The starting design is a 94-residue minibinder that lies against the helices of a DUF4240 domain-containing protein from Pseudomonas. Every structure and binding outcome described here is computed rather than measured.

Target: MNAVSEFEDWLVNDLARSEKDEWCLTNAREEIVTRLKPDEAYAALVSALELTEKQDSPFYFANCCWFVLALARKADTTQFPSDAFSIIPTLESKARLLCEQHALEGVFTWFRINPWTAY

Starting design: SEDEIDIDGIDYEKVEEYPEDYLYFLRHLFRRRIERADNAEEAERIVEHYLKIIEKLLRFMEDHDYEDREEYDEFFRFYEYLEKILRLIEIALA

The binder's second helix makes most of the contact. Its D21 hydrogen-bonds to target T26, forms a salt bridge with target R29 and leans on target W66. Binder Y24 and F25 meet target F59, while binder K14, V15 and Y22 gather around target W23. All substitutions are in the binder, and target residues are marked as such. Each variant is built on the running best and compared with it, beginning with this design.

What happens with D21Y and Y24L? D21 holds target T26 and R29, while Y24 lies against target F59, A62 and W66 and hydrogen-bonds to target E100.

Prediction: The pair is expected to hurt. Y21 finds new contacts, including the backbone of target E22, but gives up the salt bridge, and L24 keeps only target W66 and E100. The extra bulk at 21 apparently fails to repay what is lost.

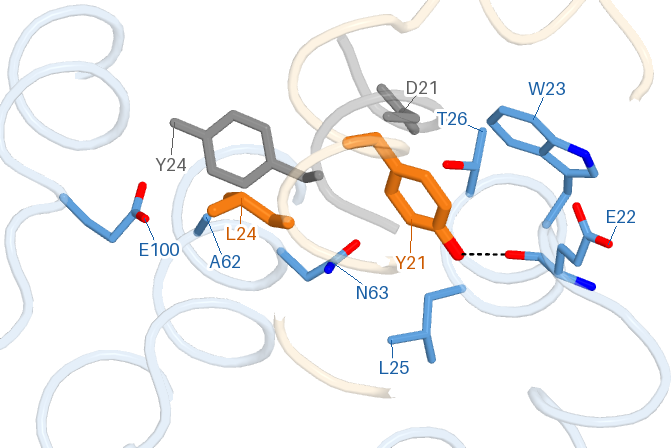
D21Y and Y24L near target W23, T26 and E100, with old side chains gray, new ones orange and target residues blue. Each close-up shows one of several predicted models, with close polar atoms joined by dashes; the text follows the consensus of the predictions, so the two can differ.

How about R32F with E74T? R32 forms a salt bridge with target E19, and E74, in the fourth helix, grazes target H102.

Prediction: Predicted affinity is about unchanged. Neither new residue keeps a lasting hold on the target, which suggests that this salt bridge is dispensable.

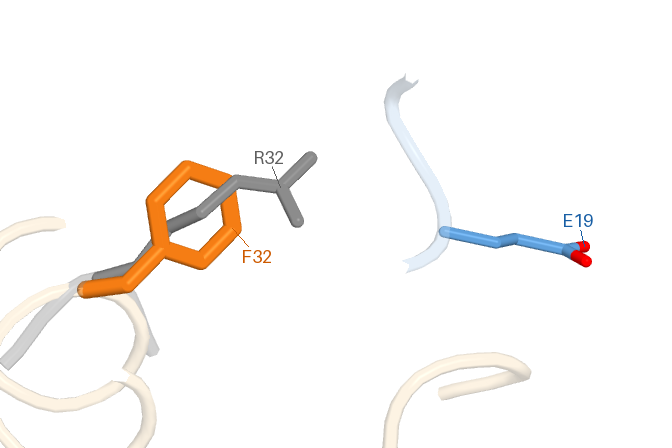
R32F beside target E19.

What do K14R, D21G, Y24W and F25L do together? K14 touches target W23 and hydrogen-bonds to target N27. D21 and Y24 share target W66, and F25 meets target S18, E22 and F59.

Prediction: The variant is predicted to bind far worse. It has no reliable placement, so its contacts cannot be read. Changing several central side chains at once may remove too much of the fit.

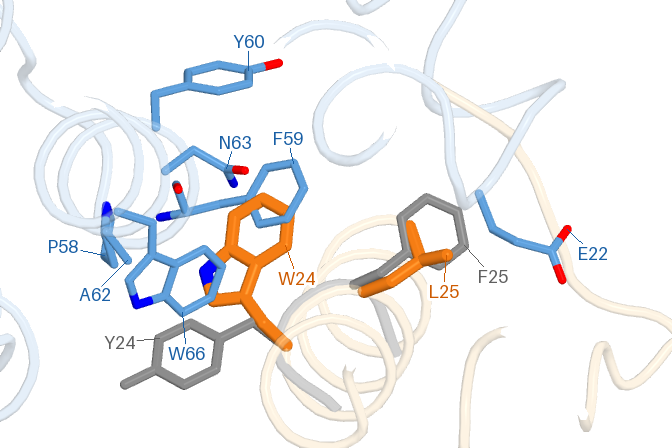
Y24W and F25L, laid onto the earlier design's pose, near target E22, F59 and W66.

What follows from D3H and Y24N? D3, in a loop, sits near the like charge of target E19, and Y24 spans target F59, W66 and E100.

Prediction: No real change in binding is expected. H3 hydrogen-bonds to target E22 and the backbone of target K20. N24 loses target E100 but bonds to the backbone of target F59, so new polar contacts may offset the missing ring.

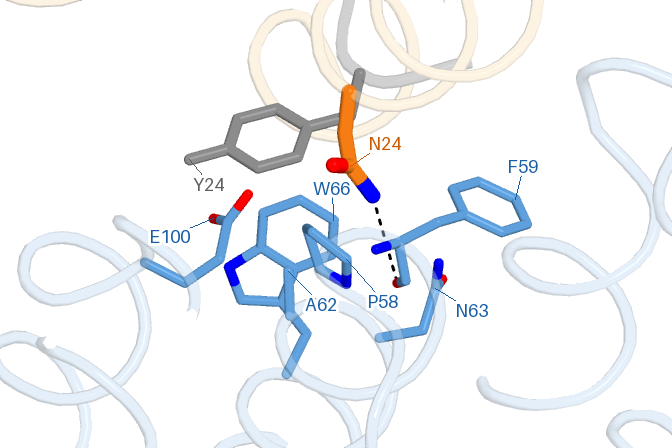
Y24N among target F59, W66 and E100.

And Y24L, F25S, R32Q and E74V? The two rings flank target F59, R32 pairs with target E19, and E74 brushes target H102.

Prediction: Predicted affinity decreases. L24 loses the bond to target E100, and S25 reaches only target E22. Q32 makes glancing contact and V74 none that persists. Thinner cover of target F59 is a plausible cause.

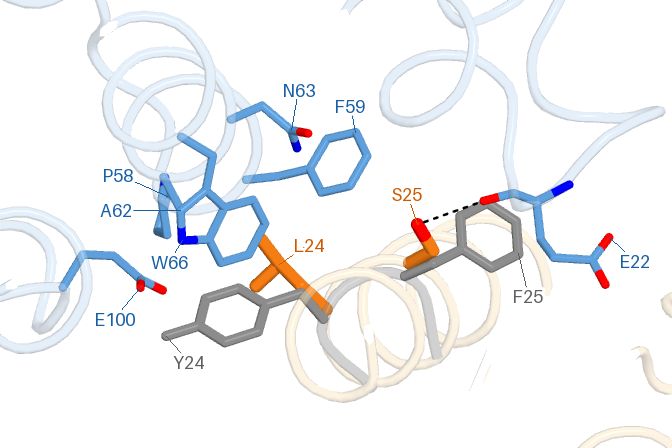
Y24L and F25S near target E22, F59 and W66.

Where do E20S and Y24Q lead? Both old residues rest against target W66, and Y24 also bonds to target E100.

Prediction: The variant is predicted to bind about as well as the running best. S20 still touches target W66. Q24 keeps the tyrosine's partners and adds a hydrogen bond to the backbone of target P58, suggesting that an amide can stand in for this ring.

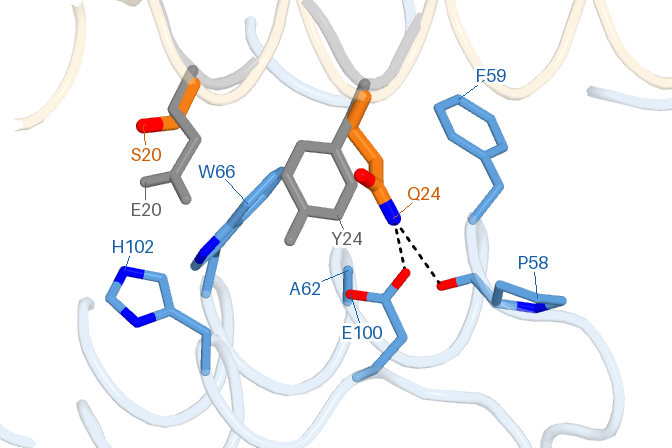
Y24Q and E20S near target P58, W66 and E100.

What comes of D11N, Y18H, R27Y and R32N? Y18, in the loop before the second helix, covers target T26 and E30. D11 skims target W23, R27 skims target E100, and R32 pairs with target E19.

Prediction: These substitutions are expected to hurt badly. H18 keeps its neighbours and gains a bond to target E30, and N11 changes little, while Y27 and N32 lose their acidic partners. The contacts do not explain so large a drop.

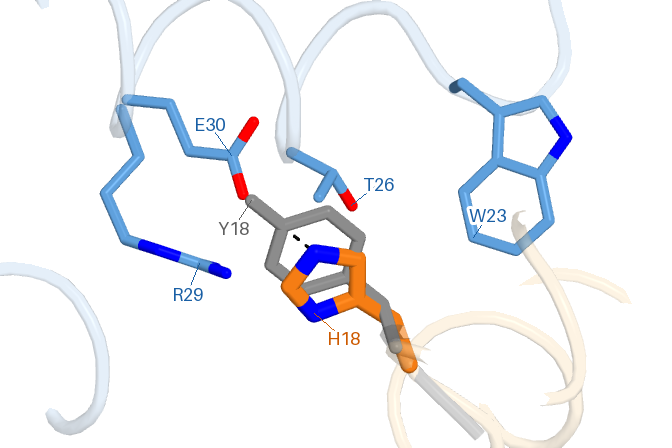
Y18H beside target T26 and E30.

How does the binder take D21M, Y22I, Y24I and H28D? D21 pairs with target R29, Y22 lies against target E22 and W23, and Y24 and H28 touch target F59.

Prediction: Predicted affinity falls steeply, and no trustworthy binding position emerges. Losing the aspartate and three rings together probably strips the helix of its grip, though no single substitution can be blamed.

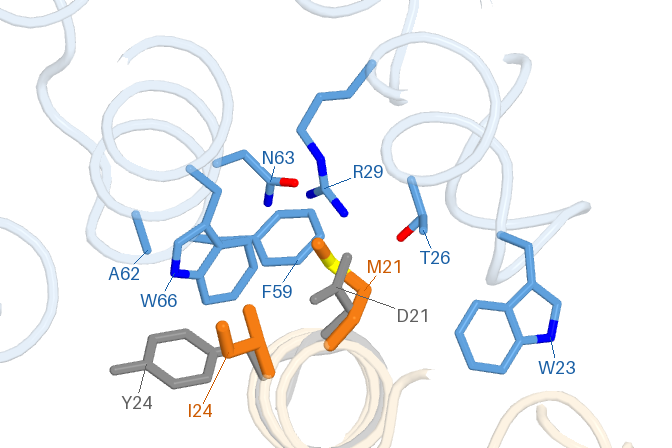
Y24I and D21M, laid onto the earlier design's pose, near target R29, F59 and W66.

What about V15A, E20D, Y22H and F25Y? V15 and Y22 touch target W23, E20 touches target W66, and F25 sits among target S18, E22 and F59.

Prediction: This variant is predicted to bind worse. The main partners remain, while H22 bonds to target E22 and Y25 to the backbone of target S18. Smaller side chains may cover target W23 less well, but the contacts leave the cause open.

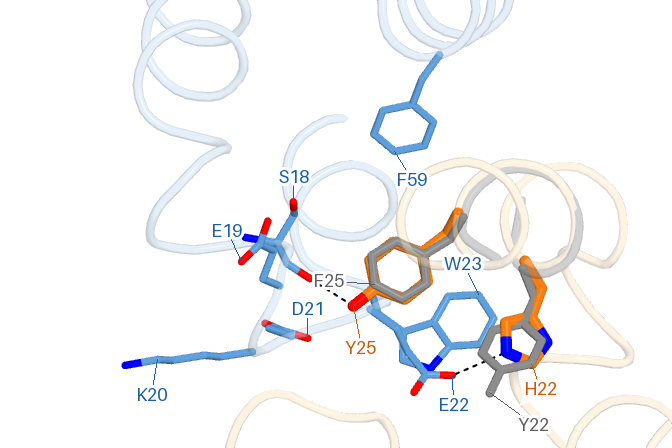
F25Y and Y22H near target S18, E22, W23 and F59.

What is the effect of D21A, Y22I, F25M and R27H? The old residues meet, respectively, target R29, W23, F59 and, faintly, E100.

Prediction: A large loss of binding is expected, and the binder cannot be placed with confidence. Removing the aspartate along with neighbouring aromatic rings is again a likely reason.

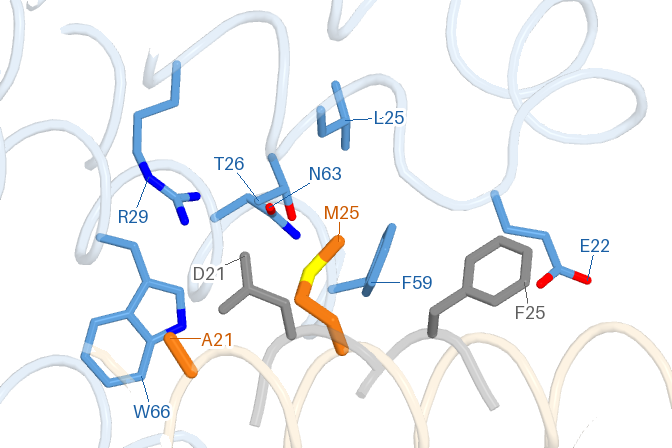
F25M and D21A near target T26, R29 and F59.

How do V15A, E20Q, F25K and H28N fare? V15 touches target W23, E20 touches target W66, and F25 and H28 share target F59.

Prediction: Predicted affinity decreases sharply. K25 forms a salt bridge with target D14, and both it and N28 still reach target F59. A15 keeps its contact, but Q20 loosens from target W66 and R32 loses its salt bridge. A charged chain may be a poor replacement for a ring beside target F59.

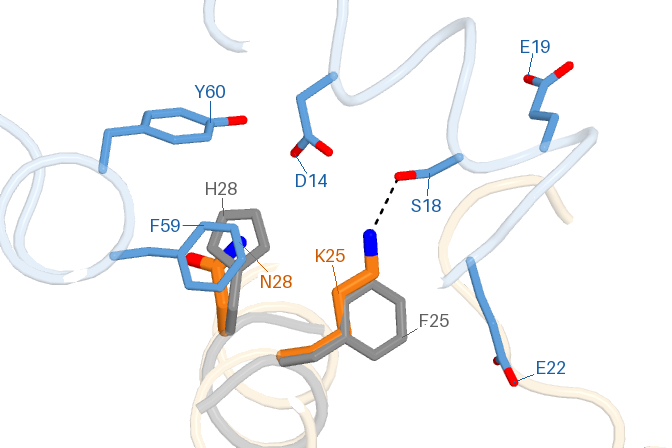
F25K and H28N near target D14, S18 and F59.

What happens with D21N and R32G? Each old residue forms a salt bridge, D21 with target R29 and R32 with target E19.

Prediction: The pair is predicted to bind far worse. N21 hydrogen-bonds to target T26 and R29 but has no charge, and G32 loses contact. Since the variant with R32F tolerated losing the bridge at 32, suspicion falls on the charge at 21, although glycine may also weaken the helix.

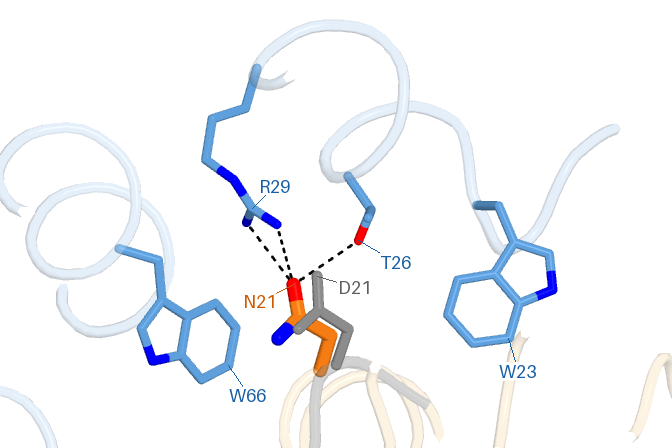
D21N near target T26, R29 and W66.

What do F25W and I53V bring? F25 meets target S18, E22 and F59, while I53, in the third helix, has no regular contact with the target.

Prediction: The pair is expected to help, and it becomes the running best. W25 stays against target E22 and F59 and hydrogen-bonds to the backbone of target S18. Y25 made such a bond too, so the larger ring may be what matters. V53 stays off the interface, though an indirect effect is possible.

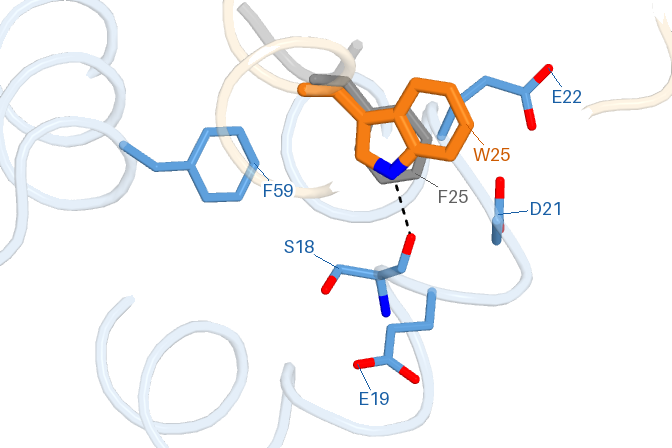
F25W among target S18, E22 and F59.

What about adding E20L, L29I, E67A and E74M? In the running best, E20 touches target W66 and bonds to target H102. L29 touches target E19, E74 grazes target H102, and the loop residue E67 has no lasting partner.

Prediction: Predicted affinity increases, and all four substitutions are carried forward. L20 rests on target W66, I29 reaches target S18 as well as E19, and A67 stays clear. M74 settles against target H102, which now bonds to binder E70. Nonpolar chains probably suit these rings, and shedding glutamates may ease repulsion from an acidic target, but the credit cannot be divided.

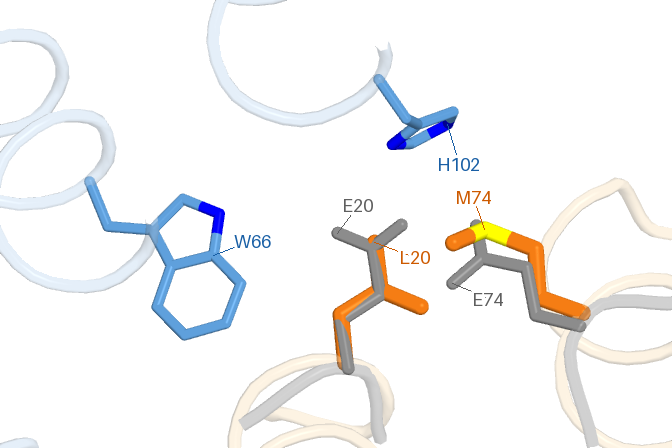
E20L and E74M beside target W66 and H102.

Where do R31D and Y66L take the design? R31 only brushes target P58, and the binder's loop residue Y66 makes no consistent contact.

Prediction: Binding is expected to stay much the same, so the running best stands. Neither new residue engages the target, which fits positions at or beyond the rim of the interface.

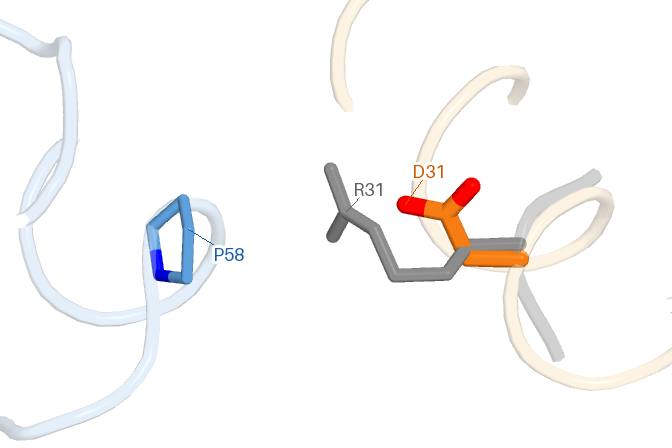
R31D near target P58.

What follows from V15M, D21V, Y24F and R32V? V15 touches target W23, D21 bonds to target T26 and R29, Y24 to target E100, and R32 to target E19.

Prediction: The set is expected to hurt greatly. V21, F24 and V32 keep or find nonpolar contacts but lose all those bonds. M15 hardly reaches target W23, and L20 slips off target W66. Nonpolar contact seems unable to replace the polar anchoring, particularly at 21.

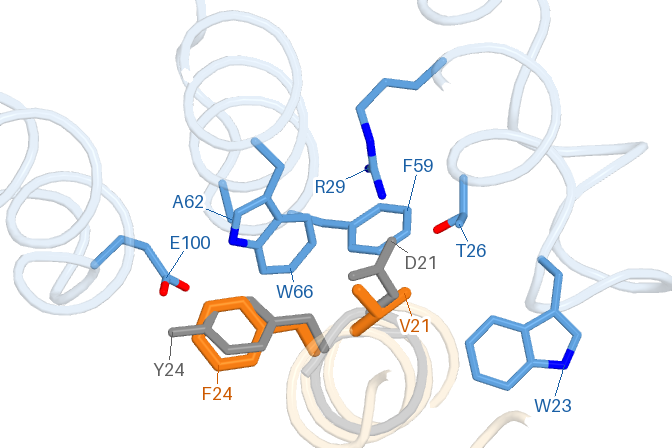
Y24F and D21V near target T26, R29 and E100.

And V15I, Y22H, R31M and M74K? V15 and Y22 flank target W23, R31 skims target P58, and M74 lies against target H102.

Prediction: The variant is predicted to bind worse. I15 and H22 still touch target W23, H22 bonds to target E22, and M31 loses contact. K74 stays by target H102, but binder E70 loses its bond there. Both variants with Y22H decline in the predictions, hinting that tyrosine fits better.

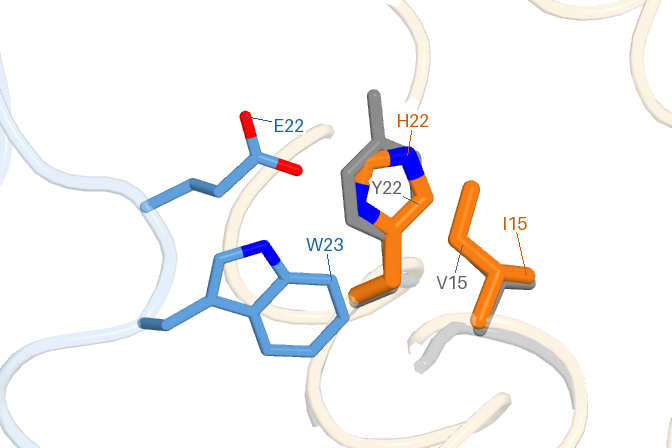
Y22H and V15I beside target E22 and W23.

The best design overall carries E20L, F25W, L29I, I53V, E67A and E74M. It is predicted to bind better than the start, with a confidently modelled interface.

Final design: SEDEIDIDGIDYEKVEEYPLDYLYWLRHIFRRRIERADNAEEAERIVEHYLKVIEKLLRFMEDHDYADREEYDMFFRFYEYLEKILRLIEIALA

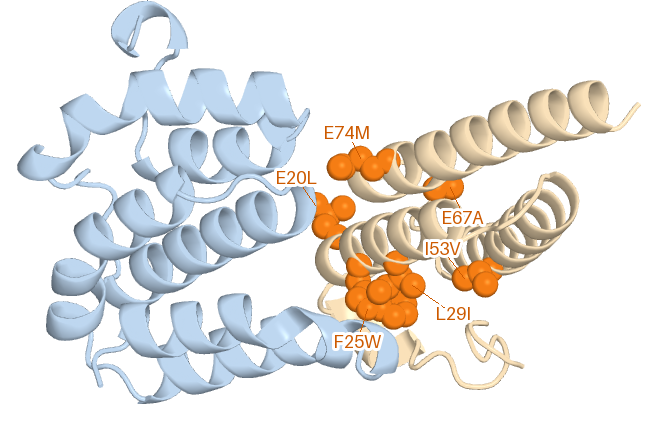
The whole final complex, with the target pale blue, the binder pale orange and side chains that differ from the start as orange spheres.

For this target, the predictions favor a helix with aspartate at 21, facing target T26 and R29. Every variant that replaced it fared worse, though always with other substitutions. They favor a large aromatic residue at 25 against target E22 and F59, with tryptophan in the best design, and V15 and Y22 around target W23. Position 24 seems to want a side chain that can both touch target F59 and hydrogen-bond, as tyrosine, glutamine and asparagine do.

Around that core, the predictions favor nonpolar residues at 20, 29 and 74, as a group, facing target W66, E19 and H102. Positions 31 and 66 appear tolerant, and the salt bridge at 32 appears optional. The predictions argue against losing the charge at 21, putting small or charged residues at 25, and trading several central rings away at once, even where new hydrogen bonds appear.